# A minibinder against a TonB C-terminal domain

The target is the C-terminal region of a TonB protein from Chitinophaga.

Target sequence: MWIMESRNLAYPLTMKSLLTACLLLLGIQMGAFCQSGCATYYNFTEVPPKYPGEEMGIMKHAQDKILPLVSAFYKNVDLDPGNWITSLWATLYINKRGTVVDVDIPDDRVRGSLRQHLCDEFLKMKGWKPARQDSQPVCATYPYTIRCIRWQD

Starting binder: MIEIYLVELISDDDDKNVPLFIFVGKISKNEYLIFIQAQRKKDGPVNFDVEAEKNEDGTVRLTVYIDDGDDYEIVDLPL

Co-folded model of the target and the binder:
């Protein structure tokens, strides 16, 4: 007969312990799903969200993570011959802690694995300083825009 | 191969200068992909639009419109 307070037993489970474990698991899952925590997002703030390295950091992220995906896509798409201009428009939703919690890319041509990979790279961004309004951190959007020109001489 | 150009669009107020990052990737003998990103240092991203045309000397002229639509800046790329 083992004792309920024995720490060496594999399952010191009671109805109370099972409920506690379930609640902890639900709490972990709810925490993961409750990633926004924002009722509203500012589109403009006194202090915008800032990425590490600011404009140089954004440029480096685009160079290293976004442009390889976008250029591979545009190289393989059968577009009209000659010169054309298009844009990648992405809206990042950045919470009060500086976490990118959602990404909106409204262009219907961005779909499937391209869309998934782009969104994953935006969601992986770390180290954002949140936007501030009235000296308080607020949830805000960040427009991440790249113009693309196919130029034929 | 990607060439990167940093061009700073100058404003009357230095805090409102717009660094323009231009990435040029050669697709083939006669074709390029040109990617353009613009940001203000202090105020973050800007709305912008771009037009492109060929100069008589063969270089590429970008006309960049920032926020206010009617004002524009010229950037010549030595492609």
């Amino acid at each position: 007969m083992w004792i309920m307070e024995s720490r060496n037993l594999a399952y010191p489970l009671t109805m109370k312990s099972l409920l506690t474990a379930c609640l902890l698991l639900l709490g972990i899952q709810m925490g993961a799903f409750c990633q926004s925590g924002c009722a509203t997002y500012y589109n403009f703030t006194e202090v915008p969200p800032k990425y590490p390295g600011e404009e140089m950091g954004i440029m480096k992220h685009a160079q290293d993570k976004i442009l390889p995906l976008v250029s591979a896509f545009y190289k393989n798409v059968d577009l009209d011959p000659g010169n054309w201009i298009t844009s990648l428009w992405a809206t990042l939703y950045i919470n009060k802690r500086g976490t990118v919690v959602d990404v909106d890319i409204p262009d219907d041509r961005v779909r499937g694995s391209l869309r998934q990979h782009l969104c994953d790279e935006f969601l992986k961004m770390k180290g954002w300083k949140p936007a501030r309004q009235d000296s308080q951190p607020v949830c805000a959007t960040y427009p991440y825009t790249i113009r693309c020109i196919r130029w034929q001489d | 191969m990607i060439e990167i150009y940093l061009v700073e669009l100058i404003s009357d107020d230095d805090d409102k200068n717009v660094p323009l990052f231009i990435f040029v990737g050669k697709i083939s003998k006669n074709e390029y992909l040109i990617f353009i990103q613009a940001q203000r240092k202090k105020d973050g991203p800007v709305n912008f639009d771009v037009e492109a045309e060929k100069n008589e000397d063969g270089t590429v002229r970008l006309t960049v419109y920032i926020d206010d639509g009617d004002d524009y800046e010229i950037v010549d790329l030595p492609l």

The 79-residue binder lays its third strand along a target strand, with Y32, I34 and I36 forming backbone hydrogen bonds to the target's W151, I149 and R147. Binder F21, F23, L33 and F35 rest against the target's helices, while the fourth strand covers target R147, I149 and W151. All structures and outcomes here are computational predictions, untested by experiment. Each design is compared with the baseline, the best design up to that point.

## 1. G44R

With G44R, predicted binding weakens sharply. This loop glycine only grazes target P48, and arginine brushes target N43 and F44 instead. Such light contacts explain little; perhaps the loop needs a backbone shape that glycine adopts more easily.

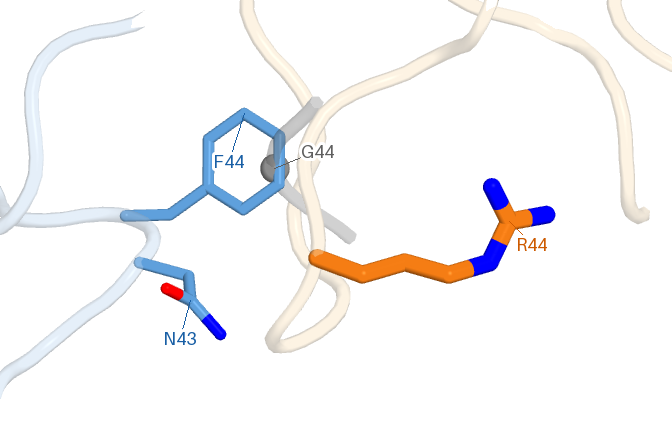
G44R near target N43 and F44, with the old binder laid onto the new pose, the old side chain gray, the new one orange and target residues blue. These views use one predicted model apiece and draw its polar contacts as dashes; some don't hold up in repeat predictions, and the text doesn't count them.

## 2. F23T, I34L and F35M

For F23T, I34L and F35M, predicted affinity is far down. Originally F23 covers target M59, Q63 and L67, I34 pairs with the target strand, and F35 sits among target L67, V70, S71, Y74, I146 and C148. The variant finds no reliable placement. Removing two rings from this largely hydrophobic surface is a plausible cause, though the three replacements cannot be separated.

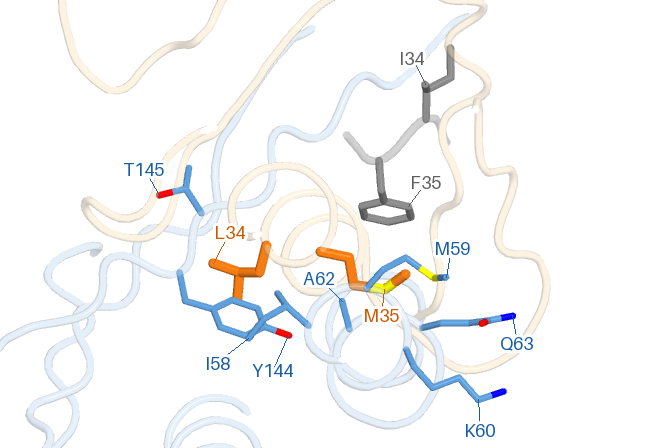
F35M and I34L laid onto the earlier pose, with target M59, Q63 and Y144.

## 3. Q39L

The binder carrying Q39L is predicted to fall far short of the baseline. On strand 3, Q39 lies against target E55 and I58 and hydrogen-bonds to target Y142. Leucine cannot make that bond, and the binder's position becomes uncertain, suggesting that the polar tip helps anchor it.

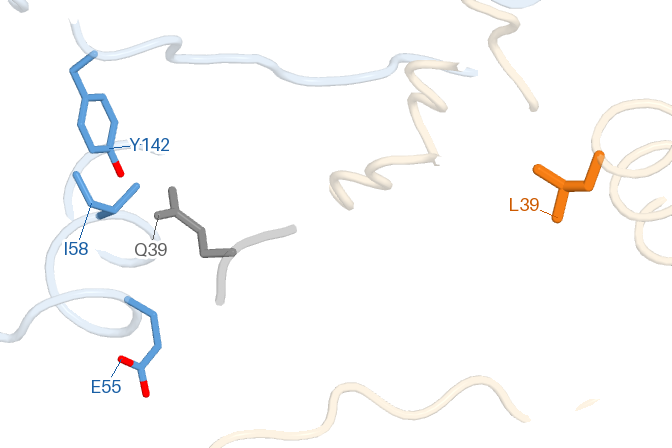
Q39L laid onto the earlier pose, with target E55, I58 and Y142.

## 4. F35P, I36R and E53L

With F35P, I36R and E53L, expected binding drops steeply. No dependable pose remains. Proline removes the F35 ring and suits a strand poorly, which could disturb the neighboring backbone bond from I36 to target R147. Arginine also brings like charge near R147, whereas E53 only skims target W151. Any of the three could contribute.

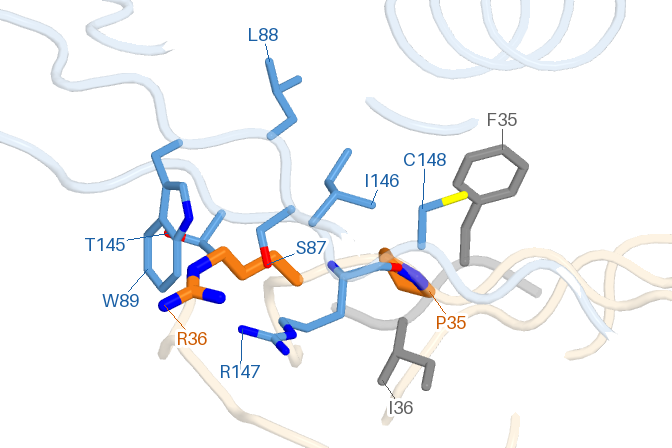
F35P and I36R laid onto the earlier pose, with target I146, R147 and C148.

## 5. I34M, F35W and I36F

Predicted affinity goes down for I34M, F35W and I36F. The strand pairing survives, with M34 adding contact to target W151 and F36 to target R147 and I149. But W35 loses target V70 and Y74, and binder K41 and A52 each lose a contact. The bulkier set seems to fit less well overall.

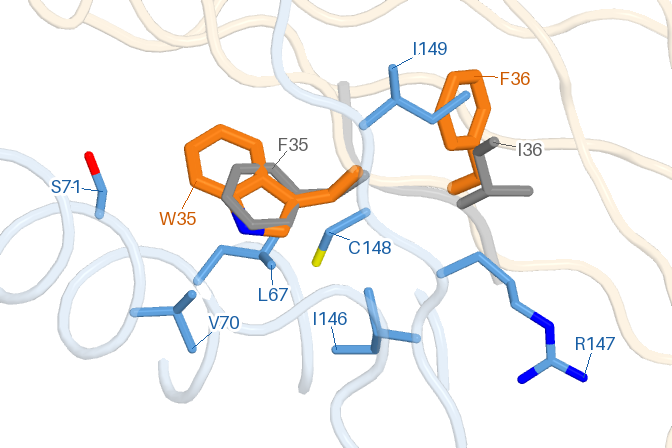
F35W and I36F with target L67, V70, S71 and I146 through I149.

## 6. I4L, K41R and E51S

Carrying I4L, K41R and E51S, the binder is predicted to trail the baseline badly. Position 4 moves from target Q63 to M59 and L67, loop residue 41 leaves target E55, and position 51 loses its faint contact with target I85. The pose shifts, pulling binder F21 off target M56 and M59 and F23 off Q63. New bonds to target W151 and D153 apparently do not compensate.

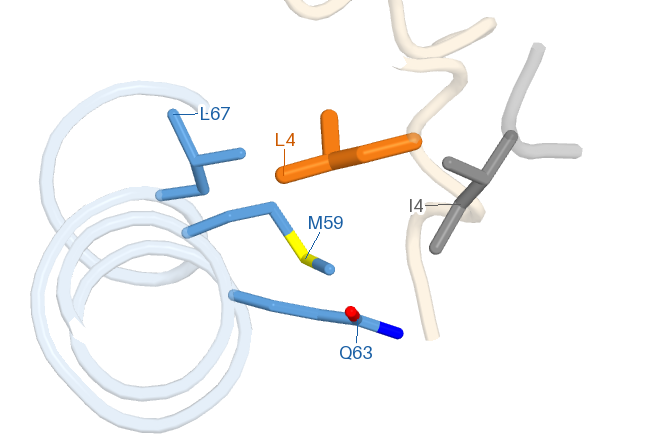
I4L with target M59, Q63 and L67.

## 7. L33I

With L33I, modelled binding weakens. On strand 3, leucine fits against target S71, Y74, K75 and R150; isoleucine loses Y74 and only grazes the others. Branching closer to the backbone probably gives the wrong shape to reach the helix.

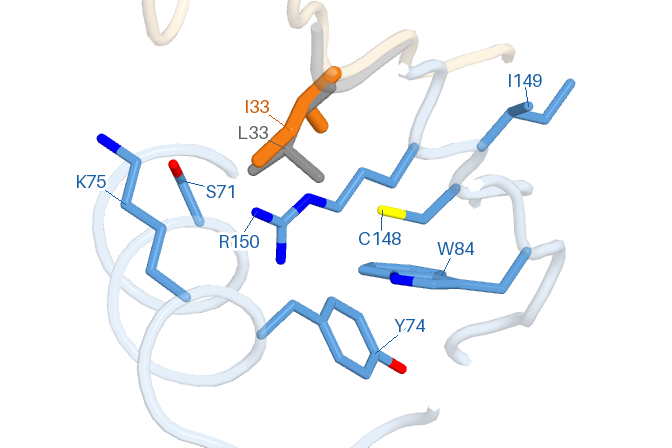
L33I with target S71, Y74, K75 and R150.

## 8. Y32L, I36E and Q39V

For Y32L, I36E and Q39V, computed affinity falls a long way. The model cannot settle on a pose. These strand 3 replacements remove the ring against target W151, put a charge in the strand pairing and eliminate the side-chain bond to target Y142. The last echoes Q39L but is not isolated here.

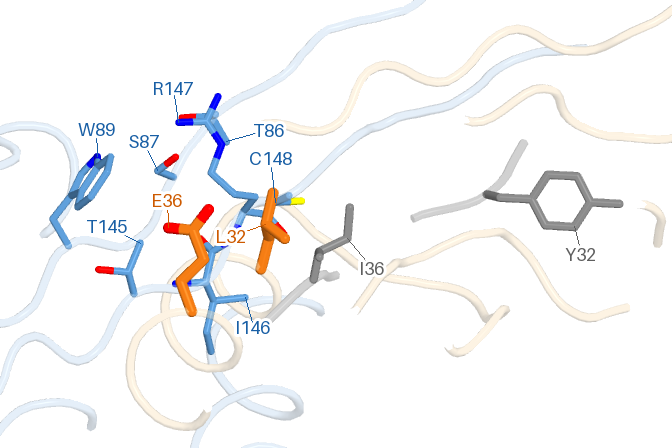
I36E and Y32L laid onto the earlier pose, with target T145 through C148.

## 9. Y32S, K41A and D43P

The design with Y32S, K41A and D43P is expected to bind much less well than the baseline. Serine keeps the backbone bond to target W151 but loses the ring's packing. In the loop, A41 scarcely reaches target E55, and P43 gains contact with target P48 while P45 leaves target Y142. Lost packing and a stiffer loop may both matter.

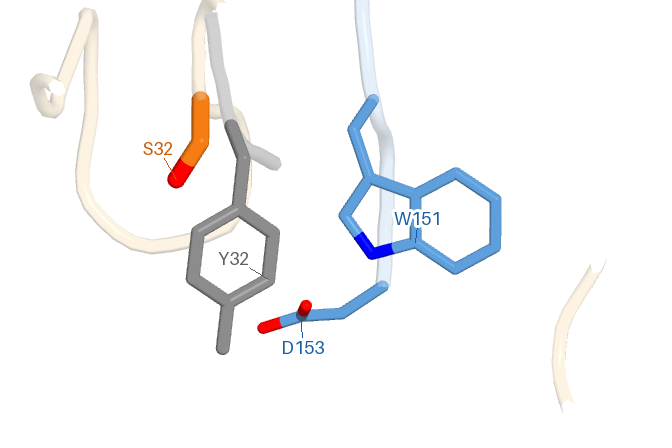
Y32S with target W151 and D153.

## 10. F21A, Q39L and V46A

With F21A, Q39L and V46A, predicted binding deteriorates greatly. No trustworthy pose emerges. Alanine removes the strand 2 ring covering target E55, M56 and M59, while V46 has no stable target contact to lose. Since Q39L is damaging alone, we learn little about the other two.

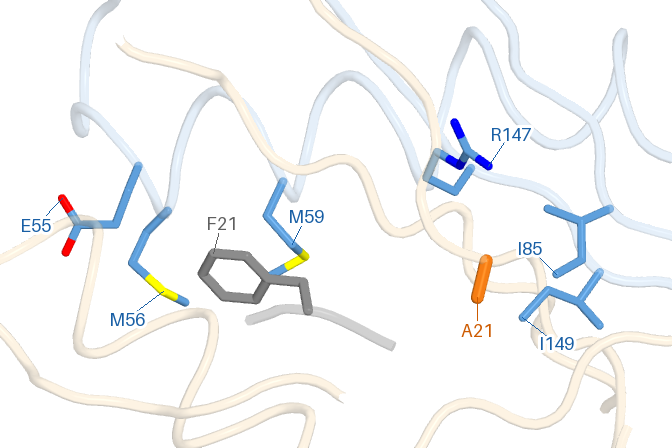
F21A laid onto the earlier pose, with target E55, M56 and M59.

## 11. P19S

Predicted affinity goes up for P19S. The proline in strand 2 only brushes target E55, and serine makes no consistent contact here, but binder Q37 gains a hydrogen bond to target Y144. The benefit is probably indirect: serine restores a backbone NH and may let the binder's sheet settle. This design becomes the baseline.

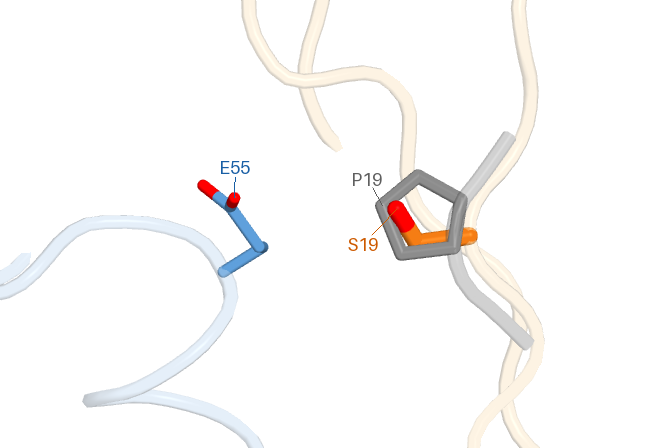
P19S with target E55.

## 12. I4L

With I4L alone added, the binder is predicted to match the baseline. This strand 1 side chain trades target Q63 for M59, and binder L33 slips off target S71. Either hydrophobic shape seems acceptable, hinting that design 6 suffers from its other replacements or their combination. The baseline keeps I4.

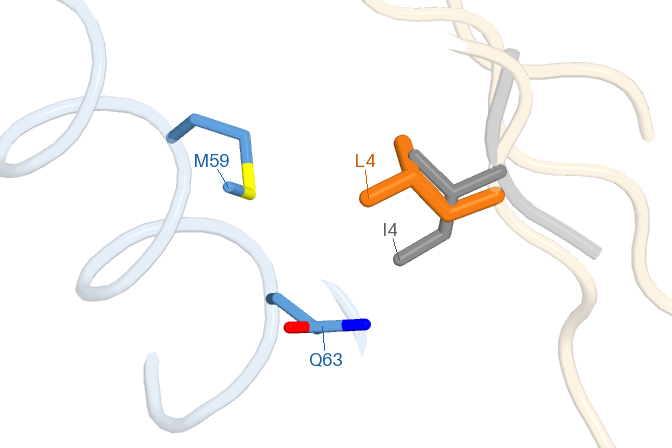
I4L with target M59 and Q63.

## 13. I34V

With I34V, expected binding declines. Both residues make the same backbone bond to target I149, so the contacts do not explain the loss. The extra carbon of isoleucine may support local packing.

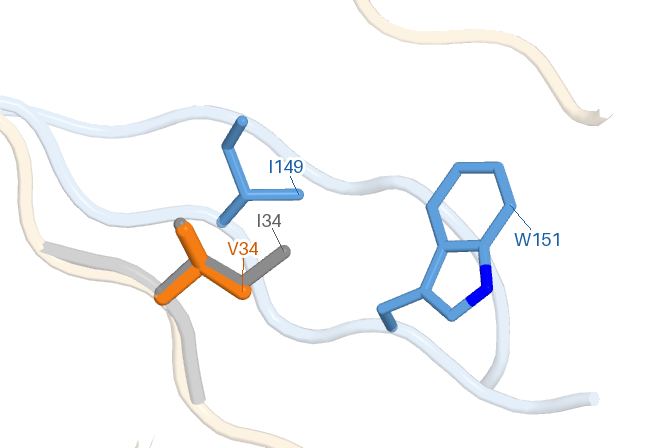
I34V with target I149 and W151.

## 14. L6Y, L20I and E31T

For L6Y, L20I and E31T, computed affinity rises. Positions 6 and 20, on strands 1 and 2, make no lasting target contact before or after. Threonine packs against target R150 in place of glutamate's salt bridge. Binder I27, F35 and I36 gain contacts with target K75, Y74 and R147 respectively, while Y32 loses its packing on target W151 and L33 on S71. All three new residues favor strands and may steady the sheet, but none can be credited individually. All three enter the baseline.

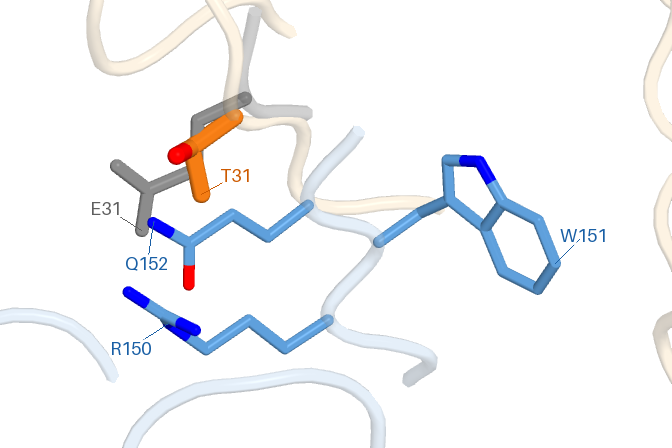
E31T with target R150, W151 and Q152.

## 15. I34L, I36Q and D49N

The binder carrying I34L, I36Q and D49N is predicted to underperform the baseline by a wide margin. Its placement is unresolved. In the baseline, both isoleucines pair with the target strand, I36 also covers target R147 and I149, and D49 lightly touches R147. Losing two strand-favoring side chains may loosen the pairing, and neutralizing D49 could add to that.

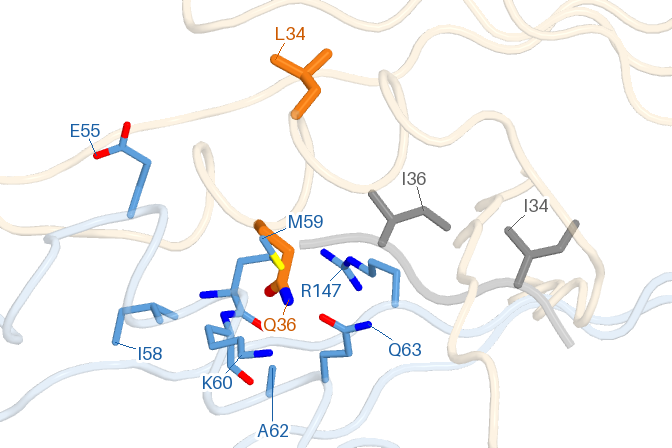
I36Q and I34L laid onto the earlier pose, with target M59, Q63 and R147.

## 16. I36V

With I36V, predicted binding holds steady. Valine keeps the backbone bond to target R147 but gives up the packing on R147 and I149. Binder L33 and I34 gain contacts, while F35 leaves target Y74 and Q37 loses its bond to target Y144. Preserving the strand may be enough here. The baseline keeps I36.

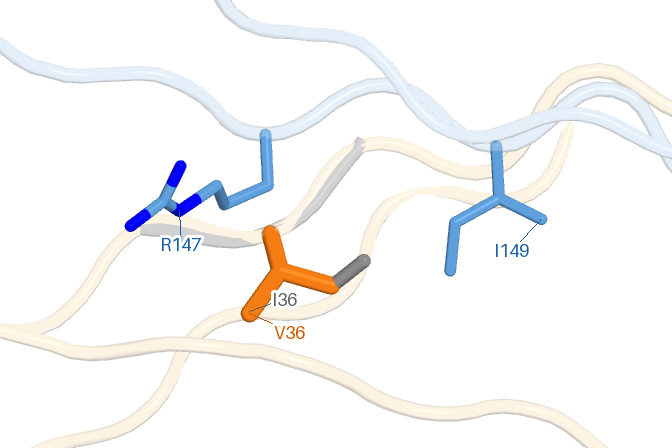
I36V with target R147 and I149.

## 17. K42M, A52M and L79K

Expected affinity is sharply down for K42M, A52M and L79K. Loop residue 42 keeps its backbone bond to target K50, M52 touches target I149 and W151 as alanine does, and the terminal residue loses faint contacts with W151 and D153. Binder F35, I36 and K41 lose packing on target Y74, R147 and E55. Methionine at 52 may crowd the interface, though it is not tested alone.

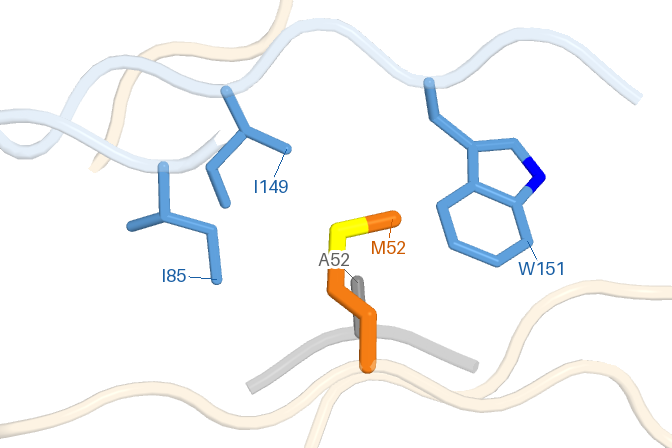
A52M with target I85, I149 and W151.

## 18. L62G

The design carrying L62G is predicted to bind less well than the baseline. On strand 5, leucine just reaches target I149, and glycine makes no steady contact. Binder I36 loses its packing on target R147 as I34 gains some on I149. Glycine probably leaves a gap and weakens the supporting sheet.

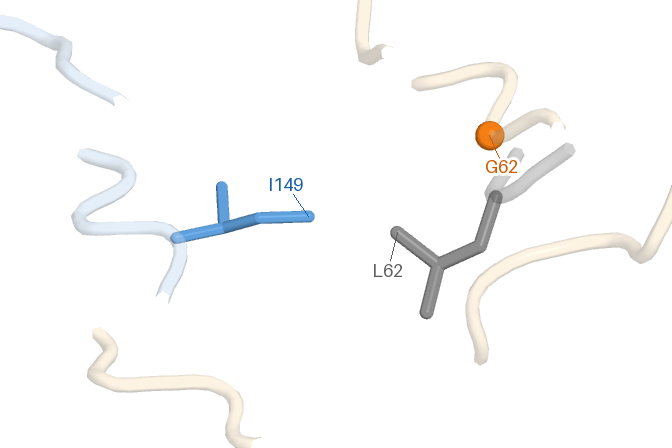
L62G with target I149.

## What this target wants

The best design is number 14, carrying L6Y, P19S, L20I and E31T. It is predicted to bind far better than the start, with a confidently modelled interface.

Final binder: MIEIYYVELISDDDDKNVSIFIFVGKISKNTYLIFIQAQRKKDGPVNFDVEAEKNEDGTVRLTVYIDDGDDYEIVDLPL

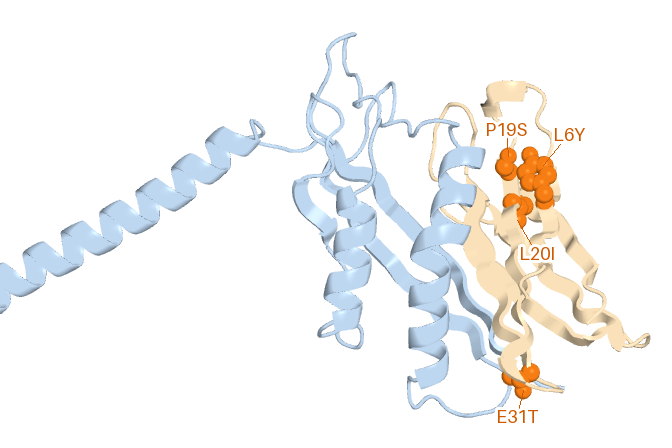
The final complex, with the target pale blue, the binder pale orange and side chains that differ from the start as orange spheres.

The predictions favor a regular strand, paired through binder positions 32, 34 and 36 with target W151, I149 and R147. Isoleucine is preferred to valine at 34, while either serves at 36. Toward the target's helices, they favor leucine at 33 and a hydrophobic residue at 4, with glutamine at 39 to hydrogen-bond to target Y142. The phenylalanines at 21, 23 and 35, tyrosine at 32 and small alanine at 52 look worth keeping, although these are only replaced in combinations.

Away from the main contacts, the predictions favor serine over proline at 19, glycine at 44, leucine at 62, and Y6, I20 and T31 as a set, even at the cost of the salt bridge to target R150. They argue against stripping the polar group from 39 and, less cleanly, against proline, charge or extra bulk at positions 34 to 36.